# Nanobody mutations against Mesorhizobium TonB

The target was the energy transducer TonB from Mesorhizobium: MADEKRGTADGEDRSAQAASKGKRQKEAGTAAEDNYRGDVFRKLGSVNRTLPPSLQLAARNNAVVTFVIGRKGNINELRILETSGSAAFDQAALGIVRKAAPFPPIPPQAANANLEFETEIGPF

The starting nanobody, numbered sequentially along its chain, was: EVQLVESGGGLVQAGESLRLSCAASGSTSDIPFSGWYRQPPGKQREGVAAIDDEDDDYYAESVKGRFAISKANAKNTVYLQMNSLRPEDTAVYYCKVDSPDNSYWGQGTQVTVSS

Every structure here, and every gain, loss or tie in binding, is a computational estimate rather than a measurement.

1. The first mutant combined D98N, P100G and D101L in the nanobody's CDR3, where D98 had grazed target Q56 and the other two had no lasting contact. Predicted affinity for the target: improved. In a shifted pose, N98 hydrogen-bonded to Q56, the G100 backbone bonded to target N48, and L101 lay against the target helix at F41, L44, G45 and N48. Covering that largely nonpolar patch probably helped, although salt bridges elsewhere changed too. This mutant became the template, the best design so far and the basis for further mutations.

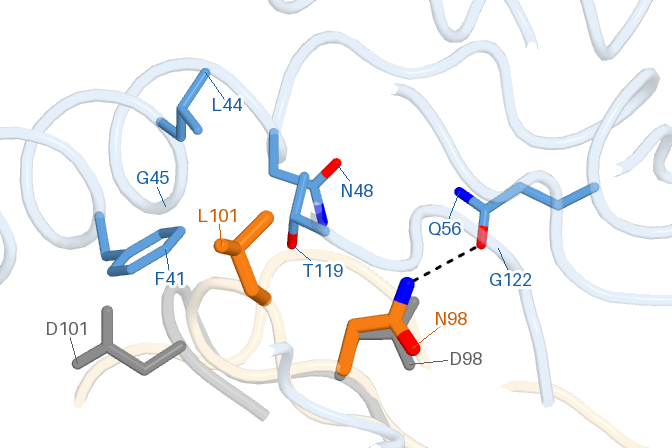
D101L and D98N near target F41, L44, N48 and Q56, with old side chains gray, new ones orange and target residues blue. Here and below, any dashes link polar atoms that lie close in one sampled model; the description keeps to bonds found in a majority of the models.

2. Next came N102P and S103V. N102 had no regular partner, while S103 hydrogen-bonded to the target backbone at G122 and P123. What happened to predicted binding was that it fell sharply. No reliable pose emerged. Valine lacks serine's hydroxyl and proline restricts the backbone, so either might have unsettled the loop.

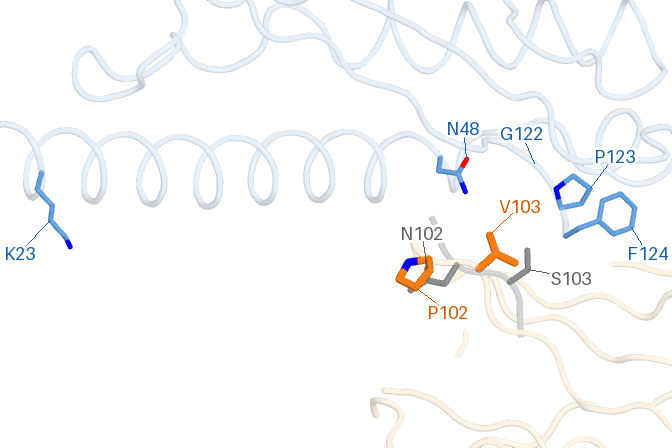
S103V and N102P with target G122, P123 and F124.

3. F33I replaced a CDR1 ring that rested on target P53 and Q56, and N102D changed an unengaged CDR3 residue. The pair strengthened predicted binding. I33 made no lasting contact, D102 only brushed target Q17, and several interactions disappeared, including those with target R49. The contacts did not explain the gain, but both mutations entered the template.

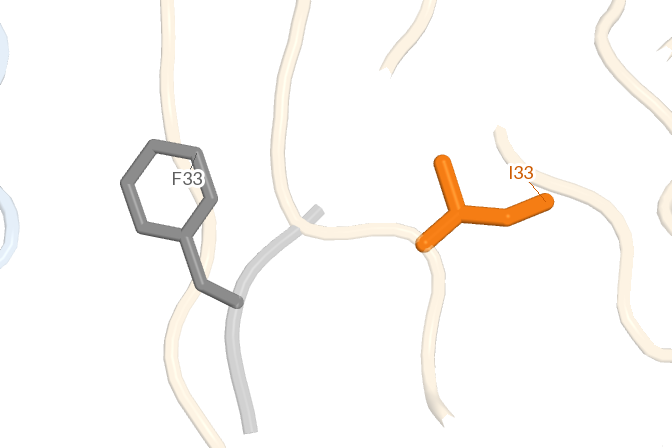
F33I, with no target residue close enough to draw.

4. This mutant carried Y59H, L101G and S103F. Y59 in CDR2 had skimmed target L57, L101 covered L44, G45 and N48, and S103 bonded to the P123 backbone. Predicted affinity: much worse. H59 behaved like the tyrosine, but the pose shifted, G101 left the helix and G100 lost its bond to N48. F103 leaned on P123 and F124, apparently a poor exchange for the lost anchors.

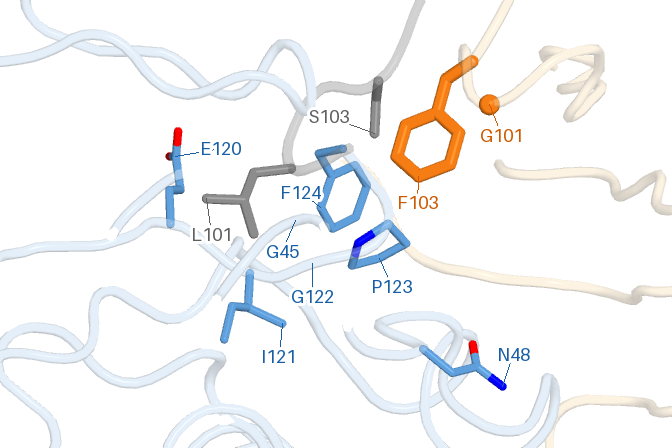
S103F and L101G with target G45, N48, P123 and F124.

5. D52N altered a CDR2 residue at the fringe of target P53, and L101H replaced the leucine on the target helix. What happened to modelled binding was a steep drop. The mutant could not be placed with confidence. A polar histidine plausibly suited the leucine's patch badly, though D52N could have contributed.

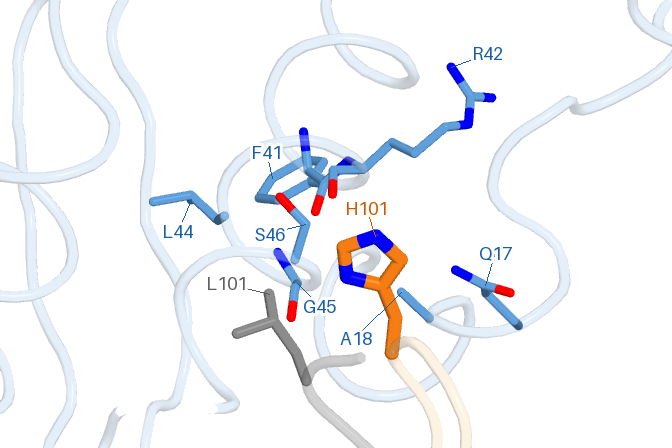
L101H, laid onto the template's pose, near target F41, L44 and G45.

6. Y58Q, G100L and S103W changed the CDR2 tyrosine on target P53 and S54, the glycine bonded to N48 and the serine bonded to P123. They greatly weakened predicted binding. Q58 kept the tyrosine's partners. In a shifted pose, L100 reached target L51, F89, I96, I121 and G122, while W103 covered G122 through F124. The added nonpolar contact seemingly could not replace the original hydrogen bonds and loop placement.

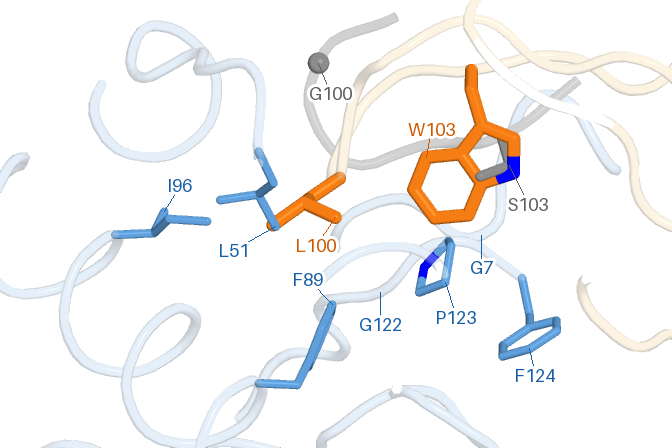
S103W and G100L with target L51, F89, I96 and F124.

7. Y58R again replaced the ring on target P53 and S54, while S99G changed a CDR3 residue with no stable contact. Expected affinity: far lower. The pose moved, R58 hydrogen-bonded to target Q56, and G99 remained unengaged. Arginine may have been a poor substitute for a flat ring against proline, or the extra glycine may have loosened the loop.

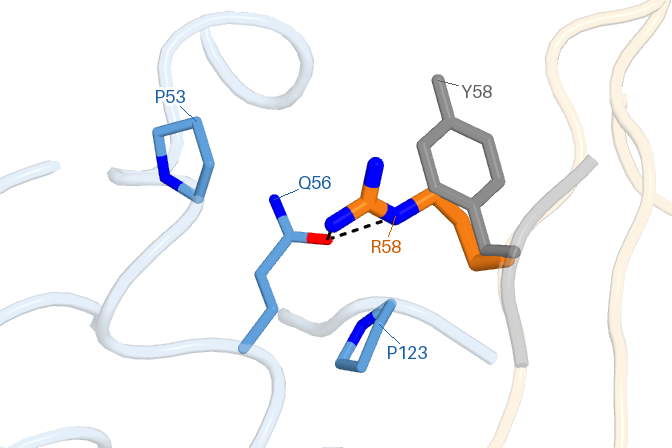
Y58R with target P53, Q56 and P123.

8. G100K and L101I changed the two neighbours that held the target helix from L44 to N48. What happened to computed binding was that it went down a long way. K100 merely brushed target N48 and T50, I101 grazed D3, and S103 lost its bond as the pose shifted. Isoleucine preserved hydrophobicity, so its branching or the bulk of lysine probably disturbed the fit.

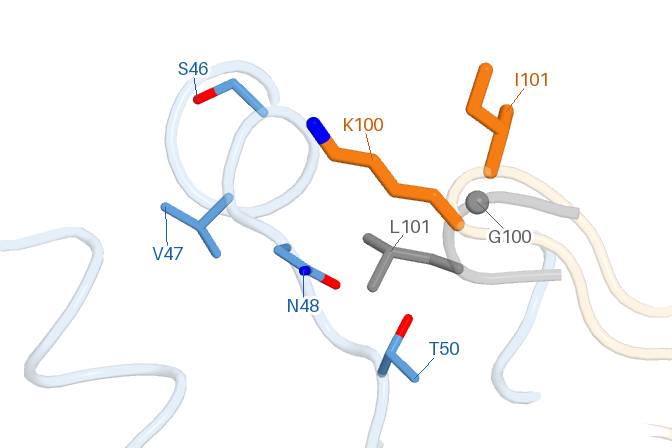
L101I and G100K with target S46, V47, N48 and T50.

9. Then came S29F in CDR1, with N98L and S99Q. Neither serine had a steady partner, and N98 by now only grazed target Q56. The three left predicted binding essentially unchanged. F29 and Q99 stayed unengaged, L98 lightly touched target N48, Q56 and G122, and nanobody K96 gained a bond to Q56. These positions looked tolerant, and the template was retained.

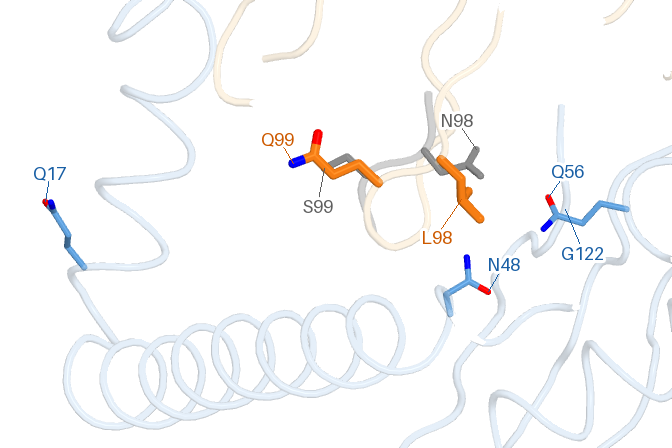
N98L and S99Q with target N48, Q56 and G122.

10. D57P changed a CDR2 residue without lasting target contact, and D102N reverted the aspartate that brushed target Q17. Predicted affinity: worsened. Neither new residue engaged the target, so the contacts explained little. Proline might have strained CDR2, or the reversion might have undone part of the third mutant's gain.

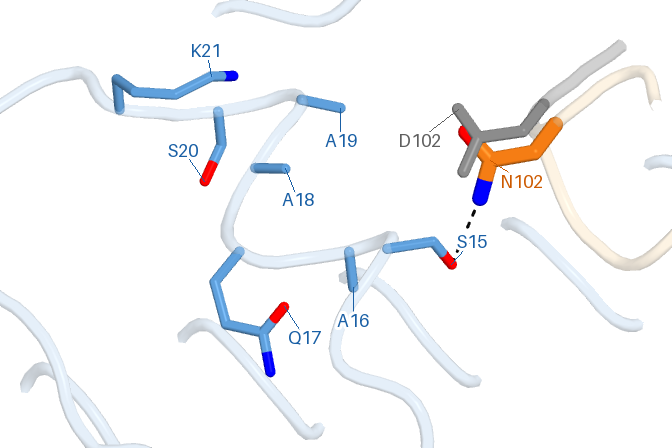
D102N beside target residues S15 to K21.

11. G100Y and L101E replaced the glycine bonded to target N48 and the leucine against L44, G45 and N48. What happened to predicted binding was a large decline. Neither newcomer held the target, and the shifted pose cost Y58 its contact with target S54 and S103 its hydrogen bond. A charged glutamate was presumably unwelcome on that patch, and tyrosine may have crowded the loop.

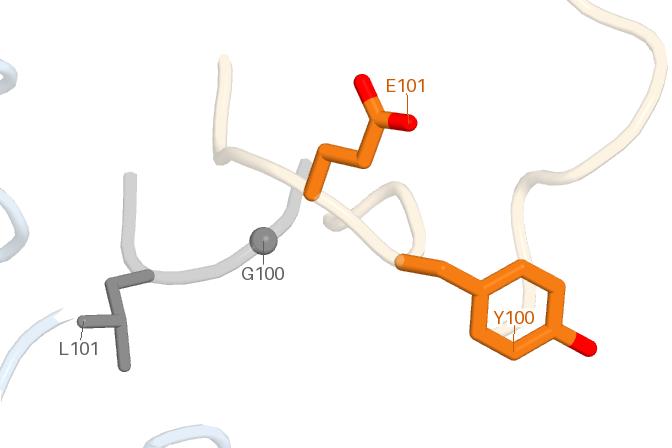
L101E and G100Y, with no target residue near enough to show.

12. Y58R and G100R put arginines in place of the contacts with target P53 and S54 and with N48, respectively. They severely weakened modelled binding. The nanobody adopted a different pose, with R58 against target P123 and R100 just reaching A16. Changing two separate footholds at once probably left too little to preserve the orientation.

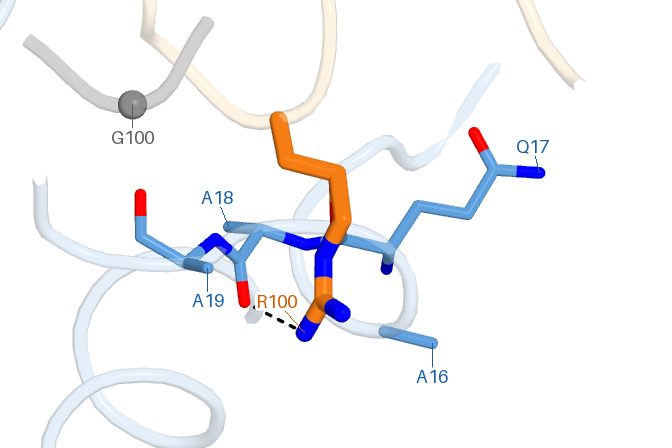
G100R beside target residues A16 to A19.

13. This mutant combined Y59R, L101E and D102L. Y59 and D102 had lightly touched target L57 and Q17, respectively, while L101 sat on the helix. Computed affinity: much reduced. R59 still skimmed L57, L102 found no partner and E101 only grazed target G45. The pose shifted, and both G100 and S103 lost their hydrogen bonds, suggesting that the leucine at 101 helped seat the whole loop.

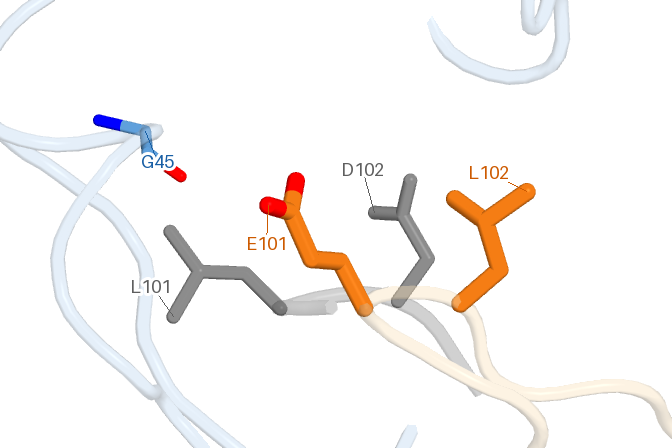
L101E and D102L with target G45.

14. Y58V shortened the side chain on target P53 and S54, and D102T replaced the aspartate near Q17. What happened to expected binding was that it dropped substantially. V58 touched P53, S54 and L57, T102 had no steady contact, and framework R45 lost target F124. Valine may have lacked the ring's broad face, though the threonine's share was unknown.

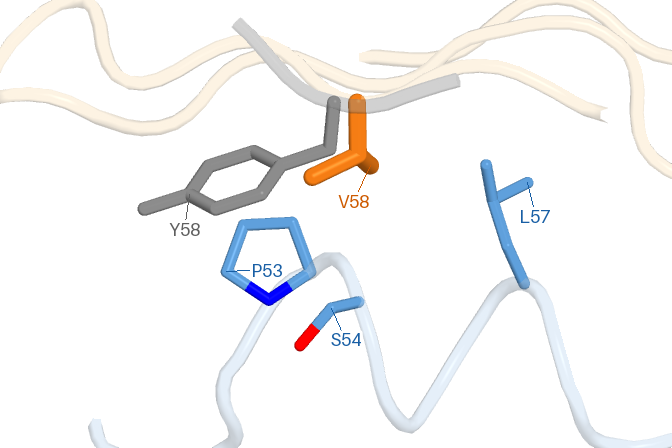
Y58V with target P53, S54 and L57.

15. G100S and S103K changed the residues that hydrogen-bonded to target N48 and P123. The pair weakened predicted binding. S100 bonded instead to target Q56 and G122, K103 bonded to the G122 backbone and lay along F124, and Y58 slipped off P53. The new bonds apparently came with a less favorable arrangement of the loop.

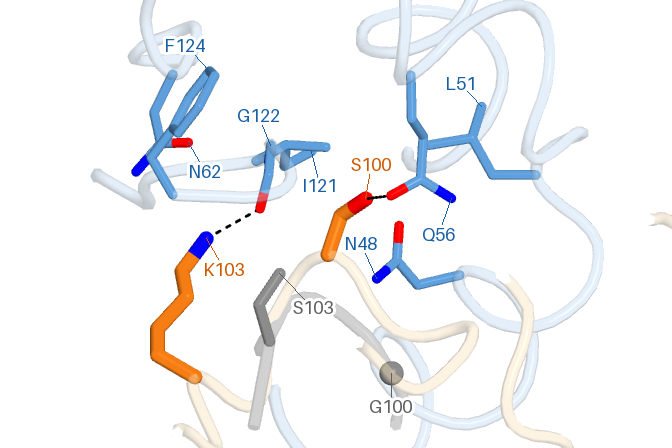
G100S and S103K with target N48, Q56, G122 and F124.

16. N98Q and D102L changed CDR3 residues that only brushed target Q56 and Q17, respectively. Predicted affinity: improved. Q98 lightly touched target N48, Q56, G122 and P123, while L102 settled against F41. With L101 in place, unlike in mutant 13, the second leucine plausibly extended the hydrophobic contact, although neither mutation was tested alone. Both joined the template.

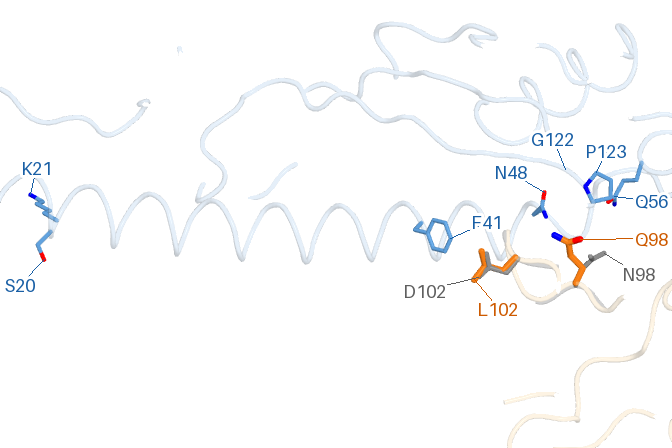
N98Q and D102L with target F41, N48, Q56 and G122.

17. D52A, Y58S and S103G trimmed three side chains. D52 had grazed target P53, Y58 rested on P53 and S54, and S103 bonded to P123. What happened to predicted binding was a heavy loss. In a shifted pose, A52 met P53 and S58 still reached P53 and S54, but G103 made no lasting contact. Losing both the ring and the hydrogen bond probably outweighed the additional contacts around P53.

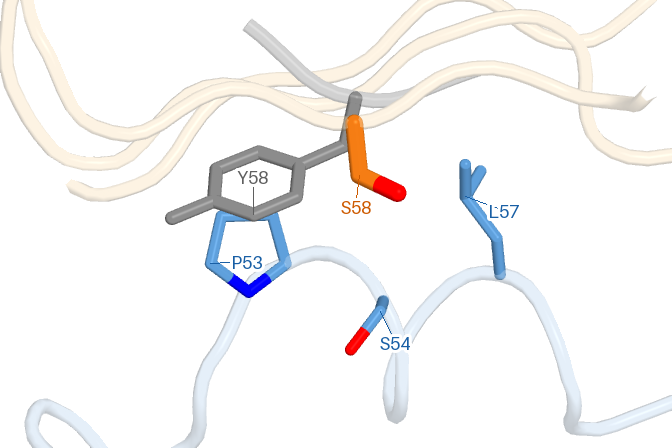
Y58S with target P53, S54 and L57.

18. A50L enlarged the CDR2 alanine against target L57, and G100Y replaced the glycine bonded to N48. Together they weakened modelled binding. L50 reached target P53, Q56 and L57, and Y100 leaned on N48 without the backbone bond. The pose shifted and L101 lost target L44, so the added bulk may have displaced the loop.

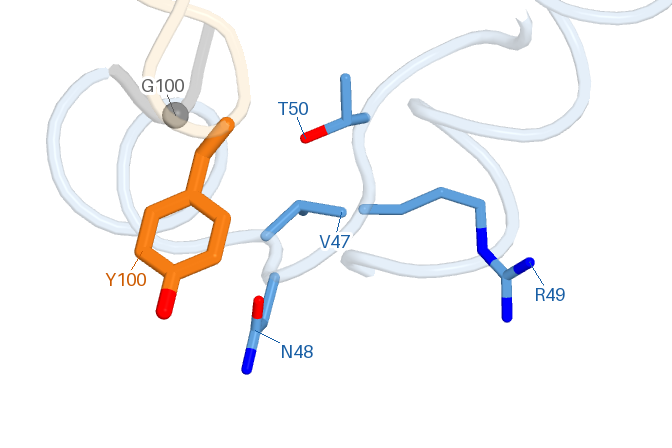
G100Y with target V47, N48, R49 and T50.

The best design was mutant 16, which carried F33I, D98Q, P100G, D101L and N102L relative to the start. It had a confidently modelled interface and was predicted to bind far better than the starting nanobody.

Its sequence was: EVQLVESGGGLVQAGESLRLSCAASGSTSDIPISGWYRQPPGKQREGVAAIDDEDDDYYAESVKGRFAISKANAKNTVYLQMNSLRPEDTAVYYCKVQSGLLSYWGQGTQVTVSS

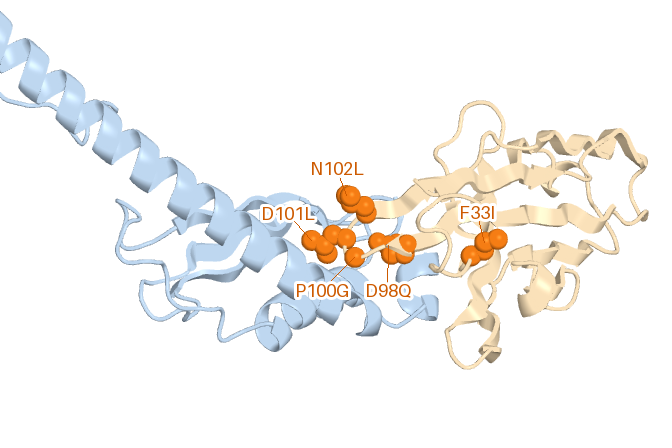
The final complex, with the target pale blue, the nanobody pale orange and side chains that differ from the start as orange spheres.

For this target, the predictions favored a nanobody that held three areas. On the target helix from F41 to N48, they favored leucine at 101, a glycine at 100 whose backbone bonded to N48, and a second leucine at 102 against F41. At target P53, S54 and L57, they favored the ring of Y58 alongside the small A50. At the target's C-terminal end, they favored the S103 hydroxyl bonded to the P123 backbone, with framework Y37 against P123 and F124, and W105 against F124.

The changes to avoid were any side chain at 100, a charged, polar or otherwise reshaped residue at 101, and replacement of Y58 or S103. Every mutant that altered one of these four template residues was predicted to bind worse, even when it gained contacts elsewhere. Because mutations always came in groups, that preference rested on recurring patterns rather than on isolated tests.